An arginine in a loop of the target, a cytosolic protein from Alphaproteobacteria, met both aromatic and acidic side chains of the starting design, a 70-residue minibinder. All structures and binding effects described here were computed, and none was measured.

Target sequence: MSPAPLYTIGYEKTAQRDVIEALLQTGVKTLIDVRDRPLSRRAGFSKTILANSLAEHGISYVHLRPLGTPPEGREANKRRDWPRFWSIVDEKLITPEAEMALQQAATLAGQAPCCLLCYETDPHICHRLRVGEVLQKRHGFQMHHLFATGIAS

Starting binder sequence: SLSPAELERLRREFKALFEALLEEYDRIIAKYGANVDGPAGLAEQVATDRKFAELDARYPDVAGEDEEPQ

That arginine, R41, lay against F14 and F18 of the binder's first helix and formed salt bridges with E65 and E67 of its C-terminal tail. Nearby, target L39 was surrounded by binder F18, L22, Y25 and F52, while target R65 was contacted by binder Y25, I29, D37 and Q45. Each mutant was compared with the reference, meaning the best design up to that point, initially the starting binder.

After D66L, the binder showed parity in predicted affinity with the reference. The aspartate, in the tail, had formed a salt bridge with target R42, whereas the leucine rested against target R41, and binder E67 lost its packing there. The new nonpolar contact may have offset these losses. The mutation was not kept.

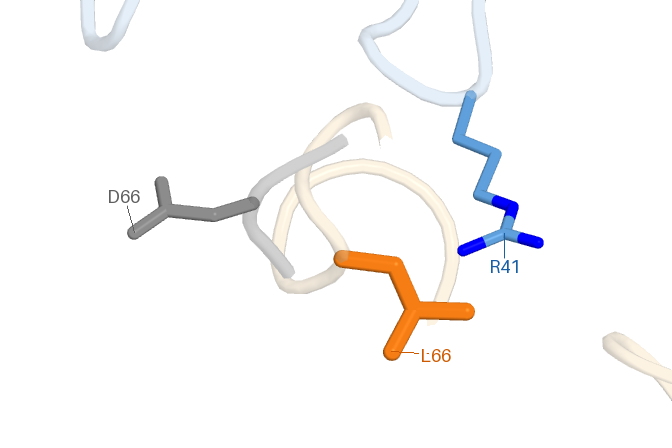
D66L beside target R41, with the old binder laid onto the new pose, the old side chain in gray, the new one in orange and the target in blue. Throughout, dashed lines are the polar contacts of just the one model drawn; some don't hold up in repeat predictions, and the text doesn't count them.

The Y25D mutant was built from the reference and was predicted to bind neither more strongly nor more weakly. In the first helix, the tyrosine had covered target R37, P38 and L39 and hydrogen-bonded to R65. The aspartate reached only L39, while binder D49 gained contact with target T48. A negative charge near arginines may have compensated for the missing ring. Y25 was retained.

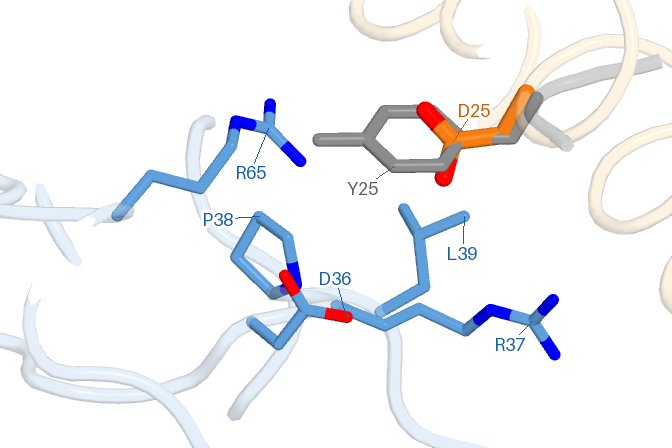
Y25D with target D36, R37, P38, L39 and R65.

Modelling indicated that L22Y left the strength of the interface about the same. Leucine and tyrosine both lay against target R37 and L39 from this first-helix position. The larger ring appeared to fit without finding an additional partner, and the reference was unchanged.

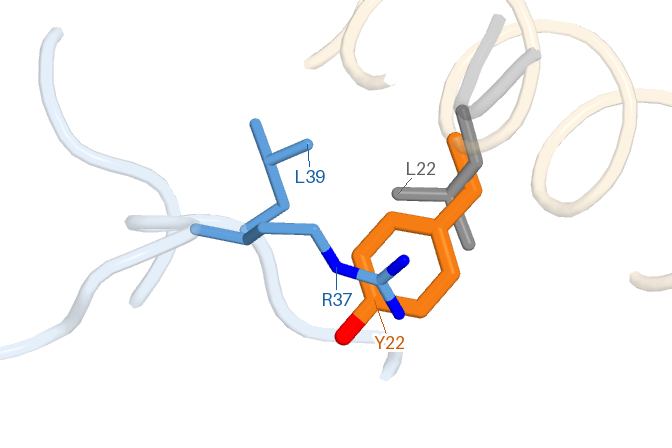
L22Y beside target R37 and L39.

After D37W, the binder showed a predicted loss in affinity relative to the reference. The aspartate, in the loop between the binder's helices, had formed a salt bridge with target R65. The mutant could not be placed reliably on the target, so its contacts were unknown. Either the lost charge or the bulk of the indole could have been responsible, and D37 was kept.

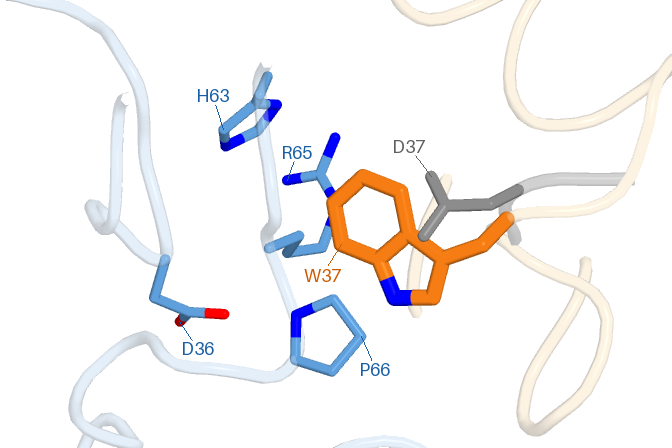
D37W laid onto the earlier design's pose, with target D36, H63, R65 and P66.

The Q45H mutant was computed to be about as strong a binder as the reference. The glutamine, in the second helix, had hydrogen-bonded to target R65, while the histidine only grazed target K47 and R65. That hydrogen bond therefore seemed to contribute little in this setting. The mutation was not carried forward.

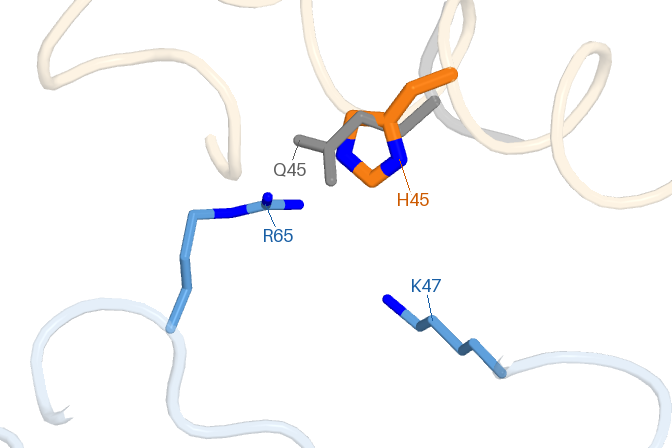
Q45H near target K47 and R65.

According to the model, P69S left binding essentially intact. The tail proline had rested on target N77 and E120, and the serine made no lasting contact with the target. Neither that packing nor the rigidity of proline appeared essential, and the reference stayed as it was.

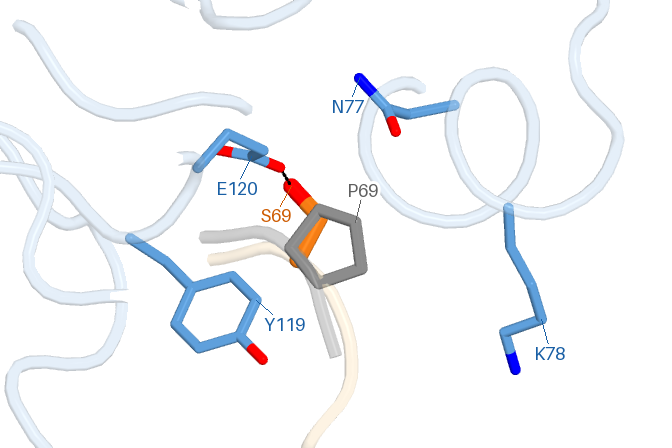
P69S with target N77, K78, Y119 and E120.

After Y25R, predicted affinity fell below that of the reference. The mutation removed the ring that had lain across target R37, P38 and L39, along with its hydrogen bond to R65, and no dependable bound arrangement emerged. Since aspartate had been tolerated here, loss of the ring alone was an unlikely cause. Repulsion from target R37 and R65 fitted both results better. The mutant was set aside.

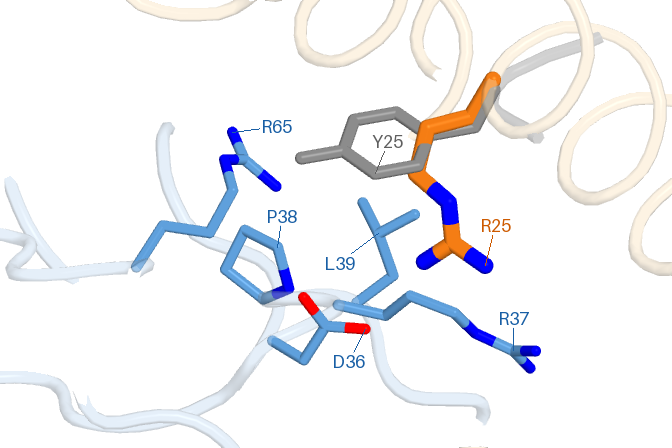
Y25R laid onto the earlier design's pose, with target R37, P38, L39 and R65.

The D56I mutant was built from the reference and was predicted to be by far the stronger binder. The aspartate, in the second helix, had held no stable target contact, whereas the isoleucine packed against target R41 and A43. A branched hydrocarbon probably suited the alanine methyl group and the aliphatic stem of the arginine. Elsewhere, binder Q45 gained packing and a hydrogen bond with target K47, and binder D49 met target S46, while the salt bridges from binder D37 to target R65 and binder D66 to target R42 disappeared. This mutant became the reference.

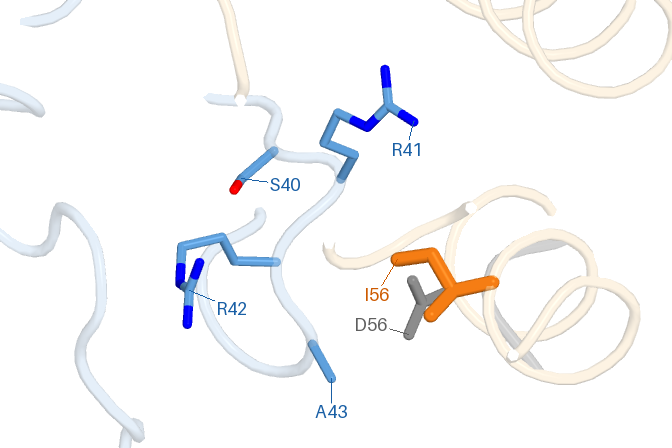
D56I with target S40, R41, R42 and A43, the old binder laid onto the new pose.

Modelling showed L42H leaving the interface about as strong as in the new reference. Both side chains at this second-helix position only brushed target T48, consistent with a peripheral site where their chemistry mattered little. The leucine was retained.

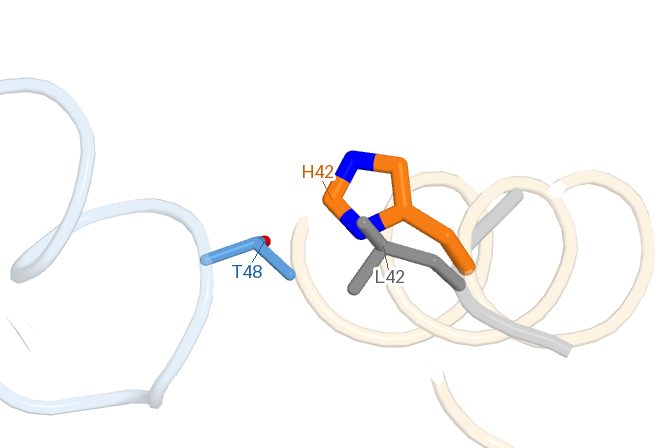
L42H beside target T48.

After D49E, the binder lost predicted affinity relative to the reference. From the second helix, the aspartate had fitted against target S46, T48 and I49 and hydrogen-bonded to both the backbone and side chain of T48. Glutamate preserved those bonds but lay against target L39 and T48. Binder Y25, D37 and Q45 regained polar contacts with target R65, while binder Q45 left target K47 and binder F18 left target S40. The extra methylene may have shifted the binder into a poorer overall fit, and the mutation was dropped.

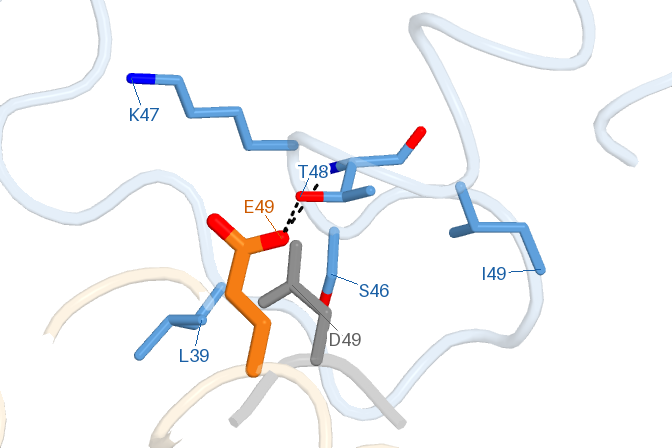
D49E with target L39, S46, K47, T48 and I49.

The Q70D mutant was predicted to be neither stronger nor weaker than the reference. The terminal glutamine had packed against target R37 and used its backbone to hydrogen-bond with target R37 and R74. The aspartate instead contacted target R35 and Y119, bonding to the Y119 backbone, and binder P69 moved from target E120 to N77 and K78. The two tail arrangements seemed comparable, and Q70 remained.

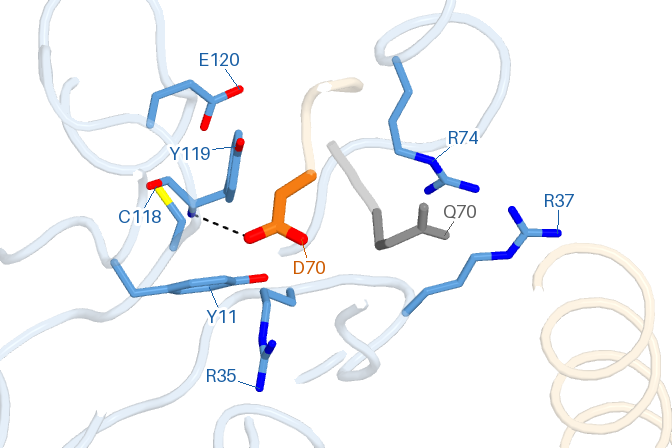
Q70D among target R35, R37, R74, Y119 and E120.

In the model, D49I greatly weakened the interface. Isoleucine had no side-chain atoms able to accept the hydrogen bonds that aspartate had received from target T48, and the mutant's position on the target was uncertain. Together with D49E, this suggested that the site needed both a polar tip and a short reach. D49 was kept.

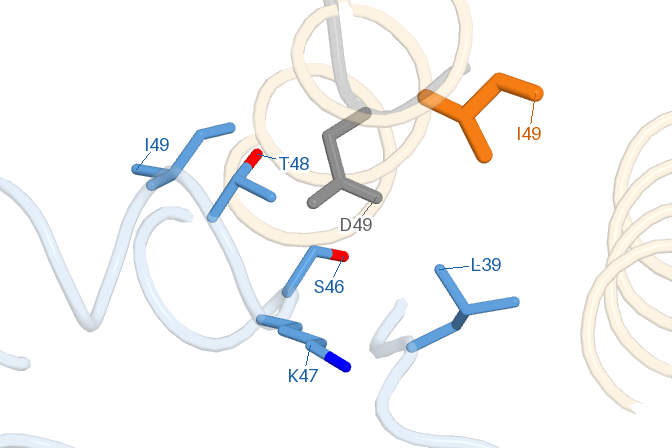
D49I laid onto the earlier design's pose, with target S46, K47, T48 and I49.

After Q70E, computed affinity remained level with the reference. The glutamate lay against target R35 in place of the glutamine's contacts with target R37 and R74, and binder P69 lost touch with target E120. As with aspartate, an added negative charge at the chain end brought no apparent advantage, and it was not adopted.

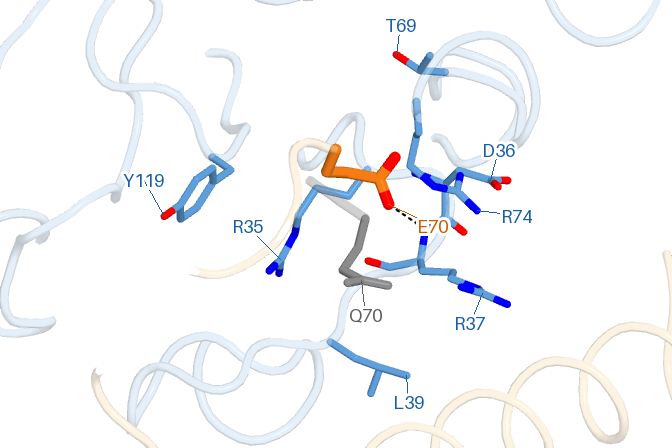
Q70E with target R35, D36, R37, R74 and Y119.

The A63E mutant, made from the same reference, was the weaker binder in prediction. The backbone of this tail alanine had hydrogen-bonded to target R41, which the glutamate scarcely reached. Binder V62 also lost its backbone bond to R41, and binder I56 and P69 parted from target A43 and E120, respectively, although binder Q70 gained a backbone bond with target D36. The larger side chain probably disturbed the path of the tail around R41, despite its complementary charge. The alanine stayed.

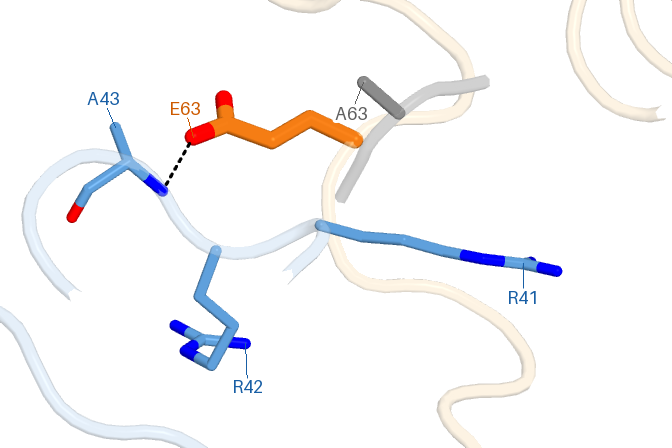
A63E near target R41, R42 and A43.

The model indicated that E67D preserved the strength of the interface. In the tail, the glutamate had hydrogen-bonded to target Y11, S40 and the R41 backbone. The shorter aspartate lost these bonds but still lay against target R41 and Y119 and kept its backbone bond to Y119. Binder Q70 also released target R37. The contacts did not explain why these losses cost so little, and the reference was unchanged.

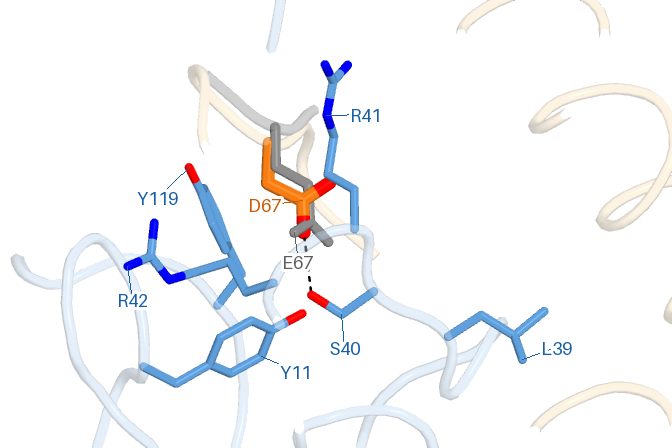
E67D with target Y11, S40, R41 and Y119.

After I29V, the binder showed a predicted gain in affinity over the reference. Both residues packed against target R65 from the first helix, so the contacts offered no clear reason for the gain. Valine, smaller by a methylene, may simply have fitted better there. The mutant, carrying I29V and D56I, became the reference.

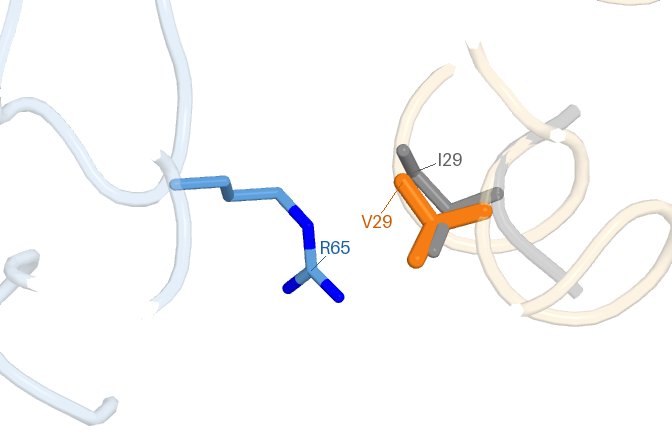
I29V beside target R65.

The F52V mutant was built from that reference and was predicted to bind much more strongly. The valine, in the second helix, kept the phenylalanine's contact with target L39. Binder F18 gained packing against L39, binder Y25 against target R65, and the backbone of binder G64 formed a hydrogen bond with target R42. Removing the bulky ring plausibly let the surrounding residues settle closer to the target. F52V was carried forward in the new reference.

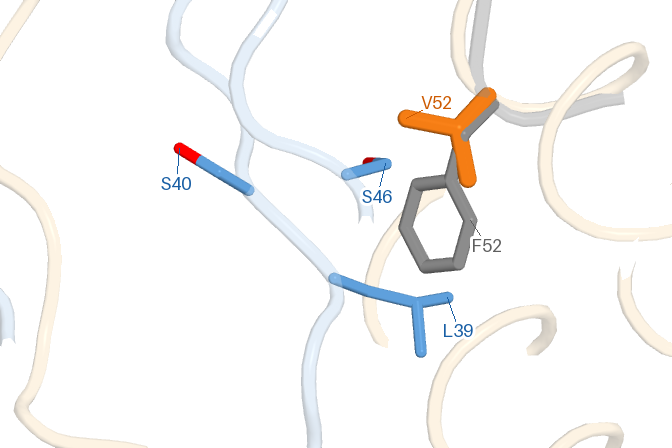
F52V with target L39, S40 and S46.

Modelling indicated that E67L left the interface about as strong as before. The leucine lost the glutamate's hydrogen bonds to target Y11, S40 and the R41 backbone, but kept packing against R41 and a backbone bond to target Y119. Binder D66 gained contact with target K13 and a salt bridge with R42, and binder P69 met Y119. Binder E68 lost its salt bridge with target K78, and binder Q70 its backbone bonds with target D36 and R37. The tail appeared to trade one set of contacts for another, and E67 was retained.

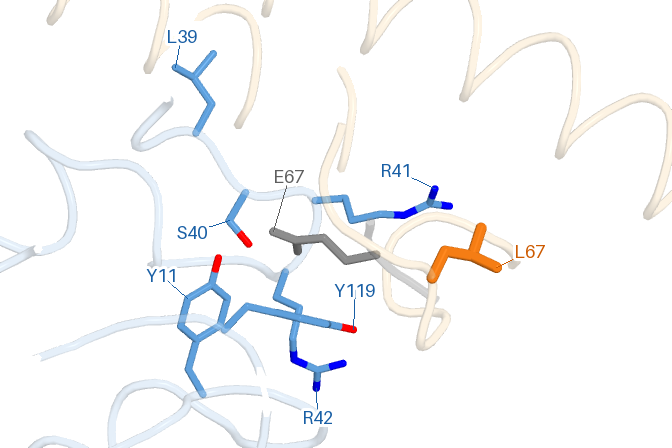
E67L with target Y11, S40, R41, R42 and Y119.

The best design overall combined I29V, F52V and D56I. It was predicted to bind far better than the starting binder, and its interface was modelled with confidence.

Final binder sequence: SLSPAELERLRREFKALFEALLEEYDRIVAKYGANVDGPAGLAEQVATDRKVAELIARYPDVAGEDEEPQ

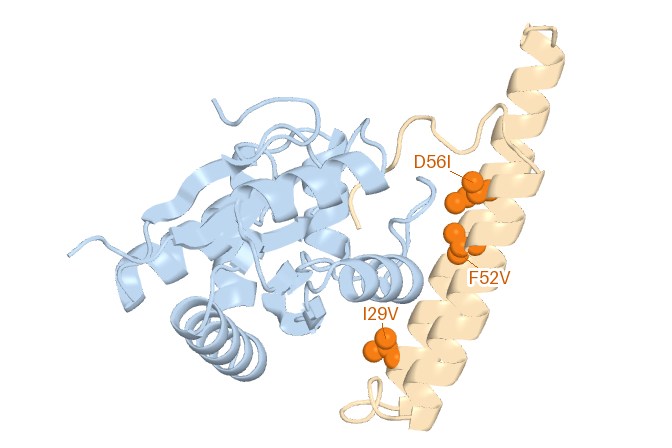
The final complex, with the target in pale blue, the binder in pale orange and the side chains that differ from the start as orange spheres.

Taken together, the predictions favored a closely fitted nonpolar surface over the target loop from R37 to A43, despite the many positive charges of the site. Binder F14, F18, L22 and Y25 supplied that surface from the first helix, although F14 and F18 were never varied and both L22Y and Y25D were tolerated. The largest predicted gains came from isoleucine at binder position 56, against target R41 and A43, and from valine in place of phenylalanine at position 52, against target L39. Valine was also preferred to isoleucine at binder position 29, beside target R65.

Among polar contacts, the predictions favored a short aspartate at binder position 49 to hydrogen-bond with target T48, and a small residue at position 63, where the binder backbone engaged target R41. Aspartate was preferred to tryptophan at binder position 37, which paired with target K47 in the final complex. Binder positions 42, 45, 66, 67, 69 and 70 accepted the substitutions tried with little predicted effect. The changes to avoid in the binder were a longer or nonpolar side chain at 49, arginine at 25, a bulky aromatic at 37 and glutamate at 63.